User: My target is FlbT, a flagellar biosynthesis repressor from Alphaproteobacteria, and my starting design is a 77-residue minibinder.

Target sequence: MHSETQSVAIEPGRTFIINGAVVKIDDNGSSLKLDSTASLLTEDHILTEEQATTPAKRIYLMLLSMHINPGAYRTYYIPFMDRMIEFLRGCEIREVRQGLMTILKCVESGRYSEALEACRALMLFESNILQDGAVAQ

Starting binder: KRKKAKLELKEMLKEIFLKFFERILRMFEKDFKDKPKKSFKDYPKDGKDDPPEDYPYTFFELFILFMELFEELLELL

Predicted starting complex, target first:
């Protein structure tokens, strides 16, 4: 059974992650065609170190680093667990613990695209908690 | 008084568990630094993200198991 391909319009100069490989489209390229099973992260879902200002975002950065650098697992696994332990130590919220456990199970299974999705959900939950606290006070 | 004692016990147990795993993590960090990576030519071509056979898989399983048991213990206390 042949999977149908999907075309993704990509702006020149943008950065993408496809199946763990970092791809940047030069000024001459305008589109890529991907197998429907390919994992795609757009620039909106790529986080820089300067943007990693919350515990969940710091974990996301580590996951992203592990996803795009499979040969450098030792470089990122230890900092990843450090961020996990830091967040668990400082947080009493059950939904956060459950989100972190979901992320861990994905990483254990090597399912980094799913780990990134779960972490984005955790980042959204974290943002809502912080927004509600700021507004209520 | 009973509620405060339970909260203090829960926090103490959480800290003990986290310190235990933090110590194990530091031991593994030392082991990584004492075993130099060979070269980028030895990079696995199959693209698997599997951790080293002896260390990260077992650590992840134990950490997950402890956190699940800890969550259940917190619900009972």
């Amino acid at each position: 059974m042949h999977s149908e391909t999907q075309s993704v319009a990509i702006e020149p100069g943008r950065t993408f992650i496809i199946n763990g490989a970092v791809v940047k489209i030069d000024d001459n390229g305008s589109s890529l065609k991907l197998d429907s099973t390919a994992s795609l992260l757009t620039e909106d879902h790529i986080l820089t170190e300067e943007q990693a200002t919350t515990p969940a975002k710091r974990i996301y950065l580590m996951l992203l680093s592990m996803h795009i650098n499979p040969g450098a697992y030792r470089t990122y696994y230890i900092p990843f667990m450090d961020r996990m332990i830091e967040f668990l130590r400082g947080c009493e919220i059950r939904e956060v613990r459950q989100g972190l456990m979901t992320i861990l199970k994905c990483v254990e299974s090597g399912r980094y695209s799913e780990a990134l999705e779960a972490c984005r959900a955790l980042m959204l939950f974290e943002s809502n908690i912080l927004q509600d606290g700021a507004v209520a006070q | 008084k009973r509620k405060k004692a339970k909260l203090e016990l829960k926090e103490m147990l959480k800290e003990i568990f986290l310190k235990f795993f933090e110590r194990i993590l530091r031991m593994f960090e030392k082991d990584f630094k004492d075993k130099p990576k060979k070269s980028f030519k030895d990079y696995p071509k199959d693209g698997k993200d599997d951790p080293p056979e002896d260390y990260p898989y077992t650590f992840f399983e134990l950490f997950i198991l402890f956190m699940e048991l800890f969550e259940e213990l917190l619900e009972l206390l």

What is the site like?

Model: It is mostly helical. The target's Tyr77, Ile78, Met81, Ile85, Leu88, Met101 and Leu104 form a largely nonpolar surface, bordered by charged residues including Arg74, Asp82, Arg89, Arg97 and Lys105. Two binder helices lie against it. Every structure and every verdict on binding here comes from prediction, not measurement.

User: I'll compare each candidate with the best design so far, the parent. What does Phe60Leu do?

Model: Phe60, on the binder's second helix, touches the target's Tyr77, Phe80, Met81, Val107 and Glu108. The swap is predicted to be advantageous, and this candidate becomes the parent. Leucine trades target Phe80 for Leu104, and a backbone hydrogen bond links it to Tyr77. A smaller nonpolar side chain probably fits this space more easily.

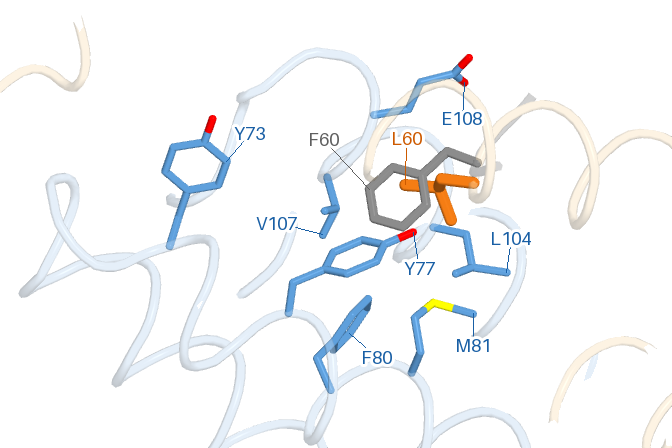
Phe60Leu, with the old side chain in gray, the new one in orange, and target residues including Tyr77, Phe80 and Leu104 in blue. Throughout, dashed lines are the polar contacts of just the one model drawn; only those that persist from model to model count as bonds in the text.

User: What about Glu15Asp, on the first helix?

Model: Glu15 forms a salt bridge with target Arg89. Shortening it is predicted to be tolerated, with no gain, so the parent stays. Aspartate only grazes Arg89, while binder Lys37 picks up target Arg74. This particular bridge seems dispensable.

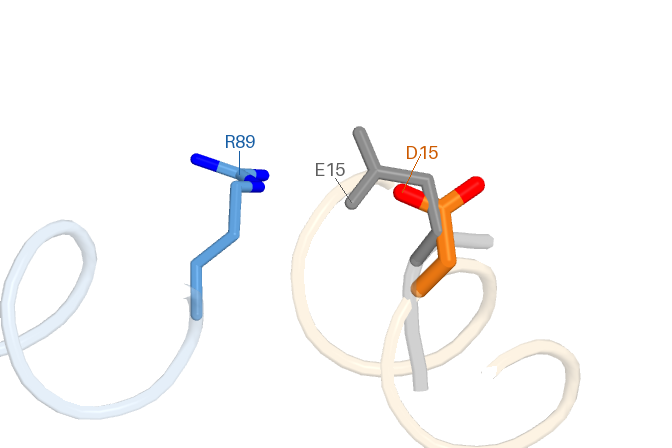
Glu15Asp beside target Arg89.

User: And Phe17Met, on the same helix?

Model: Phe17 has no steady contact with the target. The swap is expected neither to help nor to hurt, and is not kept. Methionine makes no lasting contact either, which may explain the indifference, although contacts with target Tyr73 and Ile85 lapse elsewhere.

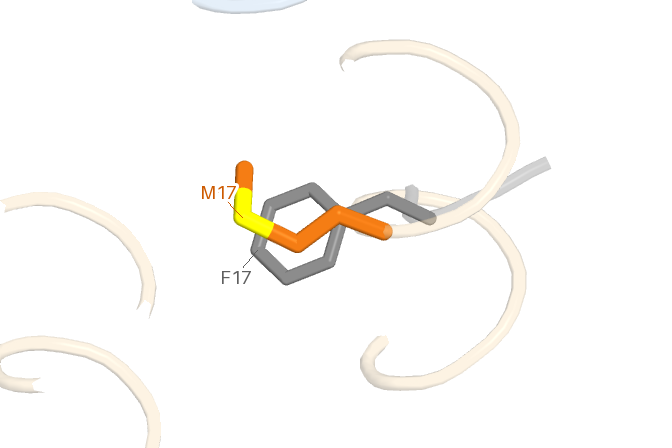
Phe17Met, with no target residue near enough to draw.

User: How does Lys14Phe fare?

Model: Lys14, on the first helix, hydrogen-bonds to the target backbone at Leu88 and Arg89 and pairs with Glu92. Phenylalanine is predicted to be tolerated, leaving the parent in place. Its ring rests on Leu88, and nonpolar contact may make up for the lost polar bonds.

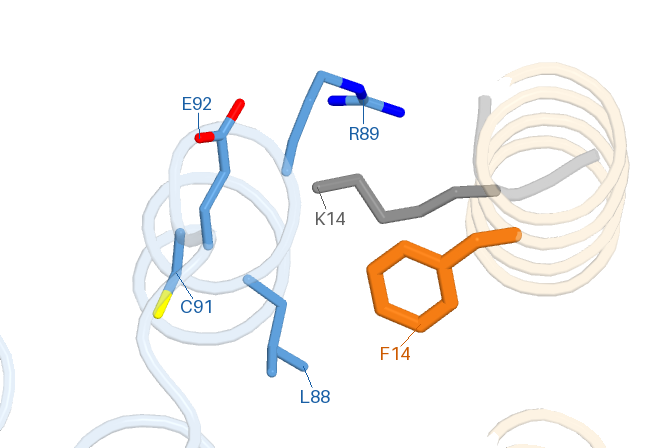
Lys14Phe near target Leu88, Arg89, Cys91 and Glu92.

User: What happens with Pro52Ile and Phe59His together?

Model: Both sit on the second helix. In the parent, Pro52 has no steady target contact, while Phe59 lies against target Tyr77 and Met81. The pair is expected to help, and both swaps enter the parent. His59 stays against Tyr77 and hydrogen-bonds to it, Ile52 brushes target Arg74, and binder Leu25 also reaches Tyr77. A ring that can hydrogen-bond plausibly suits tyrosine, but neither swap can be credited alone.

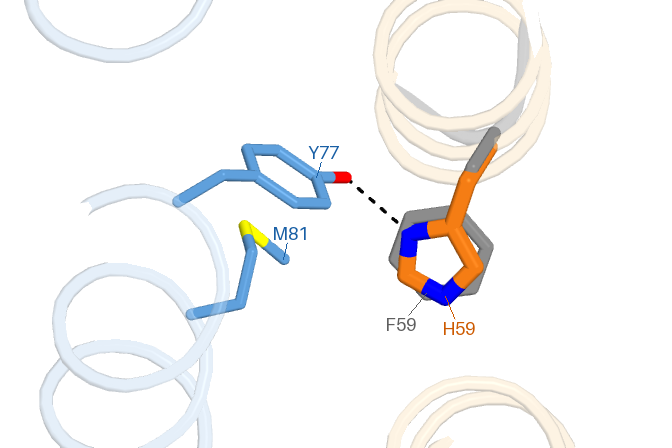
Phe59His beside target Tyr77 and Met81.

User: Does Glu53Asp change anything?

Model: Glu53, on the second helix, leans against target Arg74. This candidate is predicted to be level with the parent, which stays. Aspartate forms a salt bridge with Arg74, but binder Pro56 loses target Tyr73, so gain and loss may cancel.

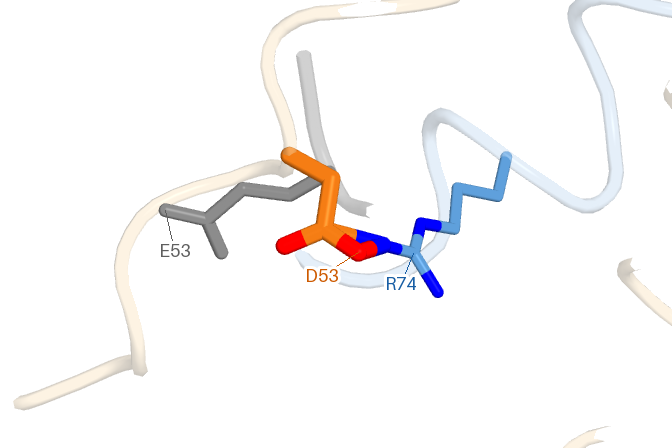
Glu53Asp beside target Arg74.

User: What about Met67Arg?

Model: Met67 extends from the second helix onto target Leu88 and Met101. Arginine here is predicted to be severely damaging and is dropped. The binder cannot be placed reliably, so there are no new contacts to read. The likely trouble is a charge forced onto a nonpolar patch, near the target's positive Arg97 and Lys105.

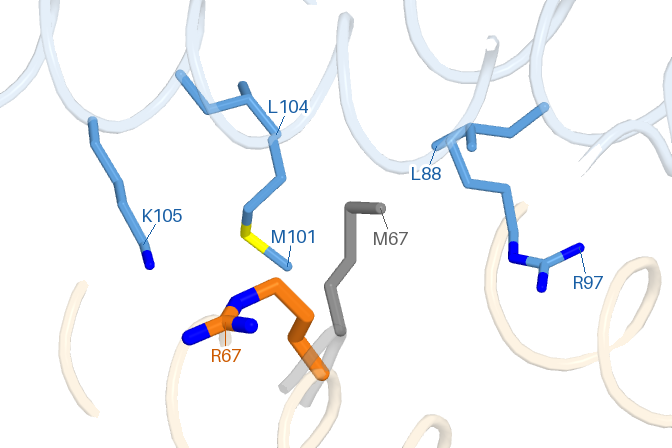
Met67Arg laid onto the parent's pose, near target Leu88, Arg97, Met101 and Lys105.

User: And Glu71Arg, a turn farther along?

Model: Glu71 makes a salt bridge with target Arg97. Reversing its charge is expected to hurt badly, so the parent keeps glutamate. No trustworthy arrangement of the complex emerges, presumably because an attraction becomes a repulsion.

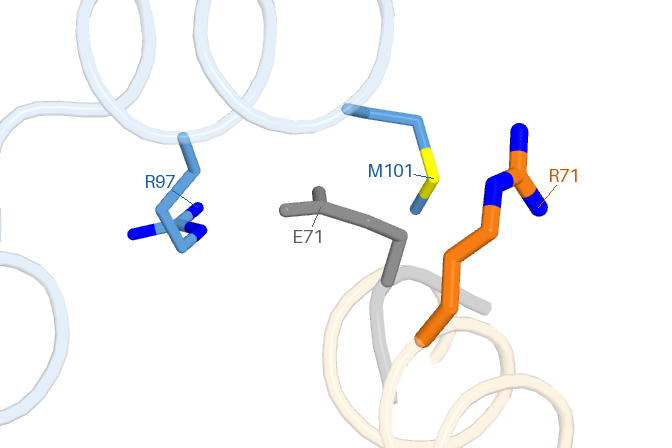
Glu71Arg laid onto the parent's pose, beside target Arg97 and Met101.

User: What does Glu22Asp do?

Model: Glu22, on the first helix, bridges to target Arg89 while lying near the like-charged Asp82. The swap is predicted to be damaging and is not kept. Aspartate loses the bridge yet remains near Asp82, and a new bridge from binder Glu71 to target Arg94 does not compensate. Glutamate's extra length seems necessary to reach Arg89.

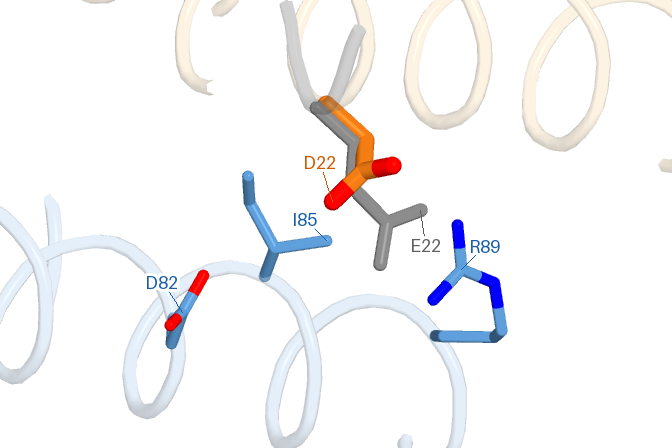
Glu22Asp among target Asp82, Ile85 and Arg89.

User: How about Phe32Arg?

Model: Phe32, also on the first helix, contacts target Arg74 and Ile78. Arginine is predicted to be tolerated, without displacing the parent. It only skims Arg74, Thr75 and Ile78, suggesting that the ring's contacts contribute little.

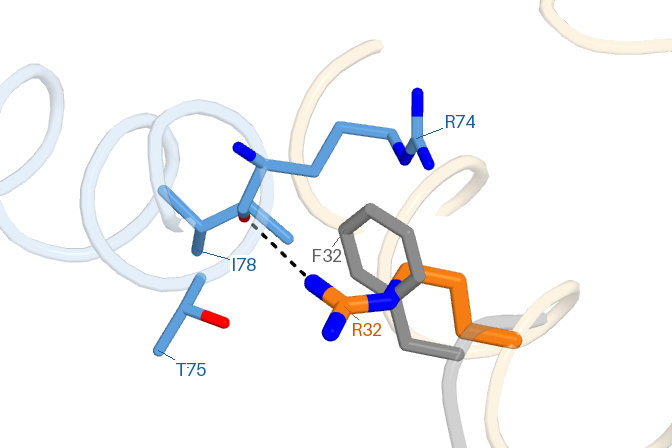
Phe32Arg near target Arg74, Thr75 and Ile78.

User: Back at binder position 60, what does Leu60Trp do?

Model: Leu60 now touches target Tyr77, Leu104, Val107 and Glu108. Tryptophan is expected to hurt greatly, so leucine stays. The larger ring keeps those neighbors and adds Tyr73, but binder Leu18 loses target Ile85, and binder Leu25 loses Tyr77. Its bulk may disturb the first helix's fit, consistent with leucine also outdoing phenylalanine.

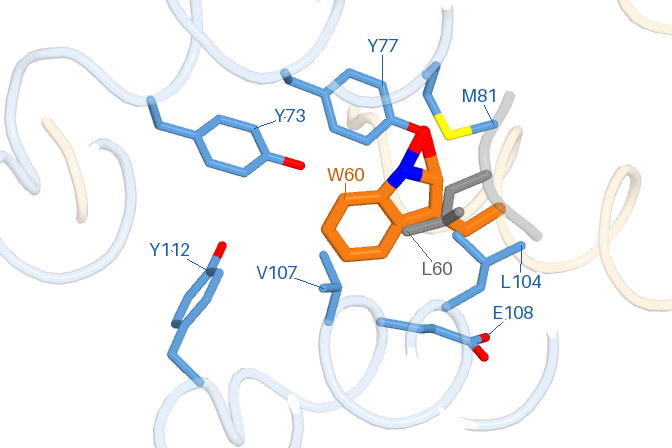
Leu60Trp among target residues including Tyr73, Tyr77, Leu104 and Val107.

User: And Phe70Leu?

Model: Phe70, on the second helix, makes only glancing contact with target Arg97. The swap is predicted to be highly damaging and is discarded. Leucine has no steady target contact, the binder shifts, and its Leu25 and Leu60 lose target Tyr77 and Leu104, respectively. The ring's own contact does not explain so large an effect; perhaps it supports the binder's shape.

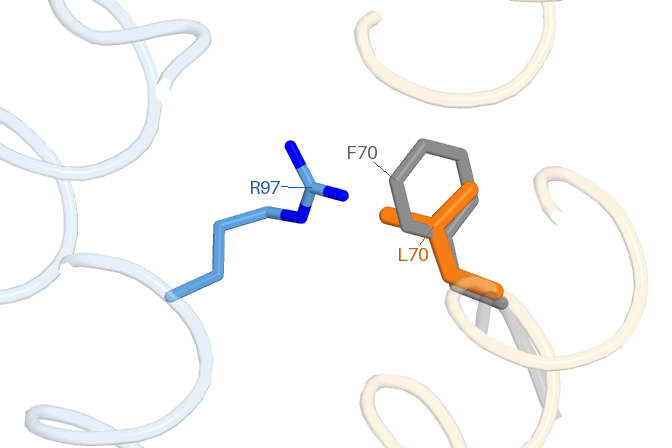
Phe70Leu near target Arg97.

User: What if Lys14Phe comes with Tyr57Glu?

Model: In this parent, Lys14 bonds to the backbone of target Leu88 and pairs with Glu92, while Tyr57, on the second helix, has no steady target partner. Together the swaps are predicted to be tolerated, and neither is carried forward. Phe14 again rests on Leu88, and Glu57 stays unengaged. Both positions appear to allow some variety.

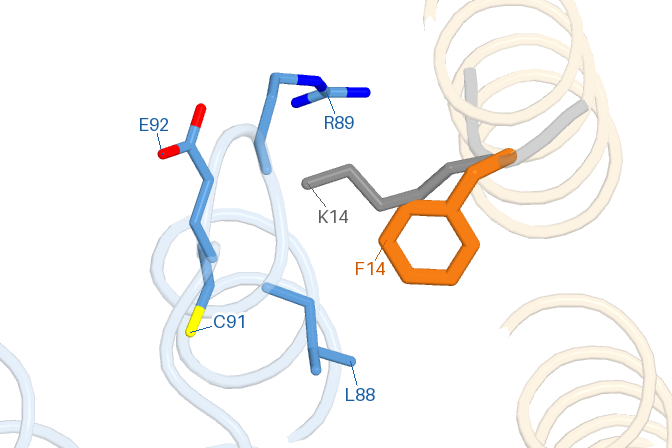
Lys14Phe in the paired candidate, near target Leu88, Arg89, Cys91 and Glu92.

User: How does Arg26Asn fare?

Model: Arg26 reaches from the first helix to form a salt bridge with target Asp82. Replacing it is expected to hurt severely, and the parent stands. Asparagine makes no steady contact, and the nonpolar contacts rearrange, with binder Leu25 leaving target Tyr77 and Ile78 for Ile85. The long, positive side chain probably helps hold this helix in position.

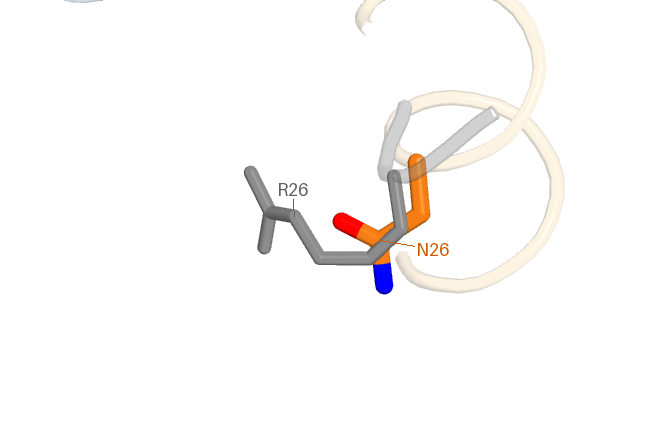
Arg26Asn, with the parent laid onto the new pose and no target residue close enough to draw.

User: What about Leu25Phe with Phe40Lys?

Model: Leu25, on the first helix, nestles against target Tyr77, Ile78 and Met81, while Phe40, in a loop, just brushes target Arg74. This pair is predicted to be strongly damaging, and neither swap is kept. The binder has no dependable placement. Crowding at position 25 or a disturbed loop could be responsible, but the effects cannot be separated.

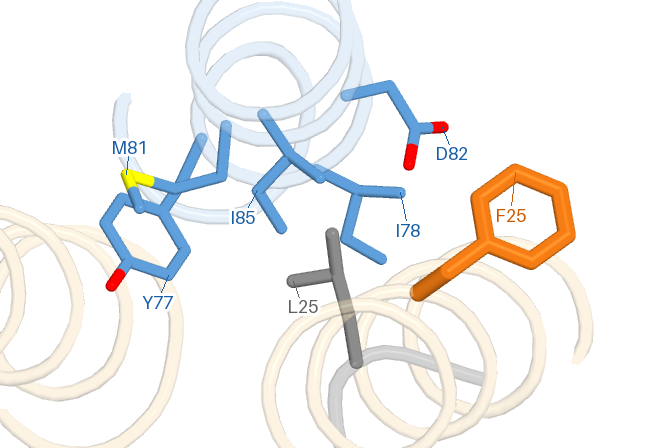
Leu25Phe laid onto the parent's pose, among target residues including Tyr77, Ile78 and Met81.

User: And Leu60Ser with Glu71Asn?

Model: Leu60 sits among target Tyr77, Leu104, Val107 and Glu108, and Glu71 pairs with target Arg97. The combination is expected to hurt a great deal, so the parent is unchanged. Serine hydrogen-bonds to Tyr77 but loses Leu104 and Val107, while asparagine replaces the salt bridge with a hydrogen bond. Binder His59 also loses its bond to Tyr77. Lost nonpolar contact and lost charge may both matter, in unknown shares.

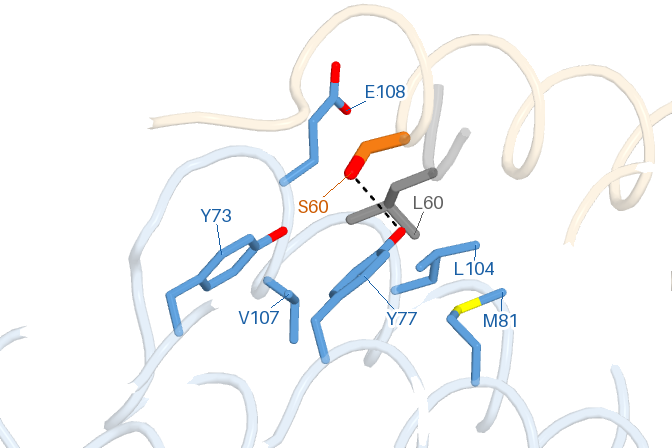
Leu60Ser among target residues including Tyr77, Leu104, Val107 and Glu108.

User: What does Pro56Tyr do?

Model: Pro56, on the second helix, touches target Tyr73 and Tyr77. Tyrosine is predicted to be advantageous, making this candidate the parent. It keeps those neighbors, adds Arg74 and Ile78, and has a backbone hydrogen bond with Tyr77. Binder Asp50 gains a salt bridge to Arg74, while binder Phe32 lets go of Arg74 and Ile78. The broad ring probably covers this patch better than proline can.

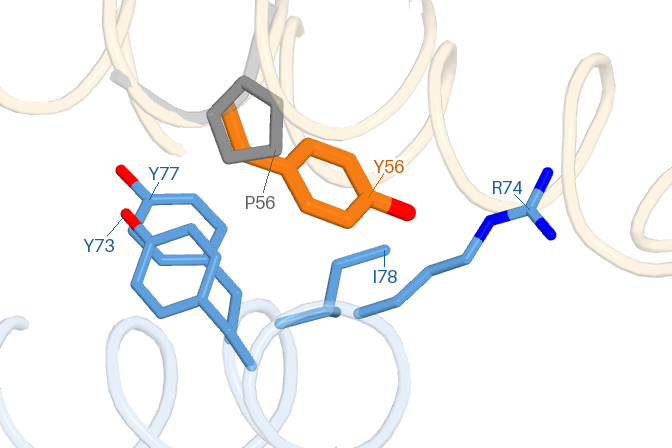
Pro56Tyr against target Tyr73, Arg74, Tyr77 and Ile78.

User: How does Glu53Asp fare in this parent?

Model: Glu53 now lies against target Tyr73 and Arg74. The swap is again predicted to be neutral and is not adopted. Aspartate forms a salt bridge with Arg74 but gives up Tyr73, apparently an even exchange.

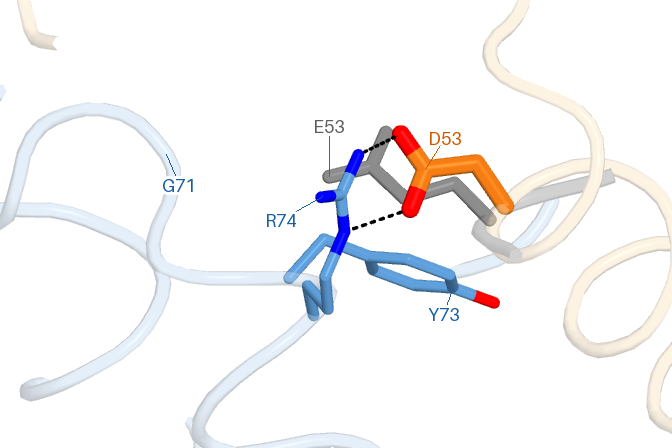
Glu53Asp near target Gly71, Tyr73 and Arg74.

User: Which design comes out best overall?

Model: The one carrying Phe60Leu, Pro52Ile, Phe59His and Pro56Tyr. It is predicted to be far better than the starting binder, and its interface is modelled with confidence.

Final binder: KRKKAKLELKEMLKEIFLKFFERILRMFEKDFKDKPKKSFKDYPKDGKDDPIEDYYYTHLELFILFMELFEELLELL

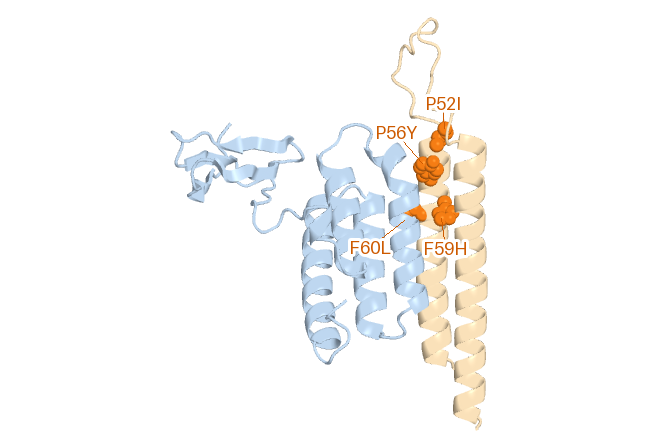
The whole final complex, with the target in pale blue, the binder in pale orange, and side chains that differ from the start as orange spheres.

User: So what does this target want from a binder?

Model: The predictions favor a nonpolar center with carefully sized side chains. Binder Leu25, Leu60 and Met67 cover the surface running from target Tyr77 to Leu88, Met101 and Leu104. Binder Leu18, Phe63 and Ile64 join them, though no swap tests those. At position 60, leucine is favored over either aromatic ring tried, whereas position 56 benefits from tyrosine's breadth. His59, which hydrogen-bonds to target Tyr77, is favored together with Ile52.

Around that center, the predictions favor long, complementary charges: binder Glu22 for target Arg89, Arg26 for Asp82, and Glu71 for Arg97. Salt bridges are not all equal, since losing one at binder position 14 or 15, or gaining one at 53, changes little.

They argue against arginine at binder position 67 or 71, tryptophan at 60, a shorter acid at 22 and a short neutral residue at 26. They also favor keeping Phe70, so slight contact with the target is not enough to mark a residue as free to change.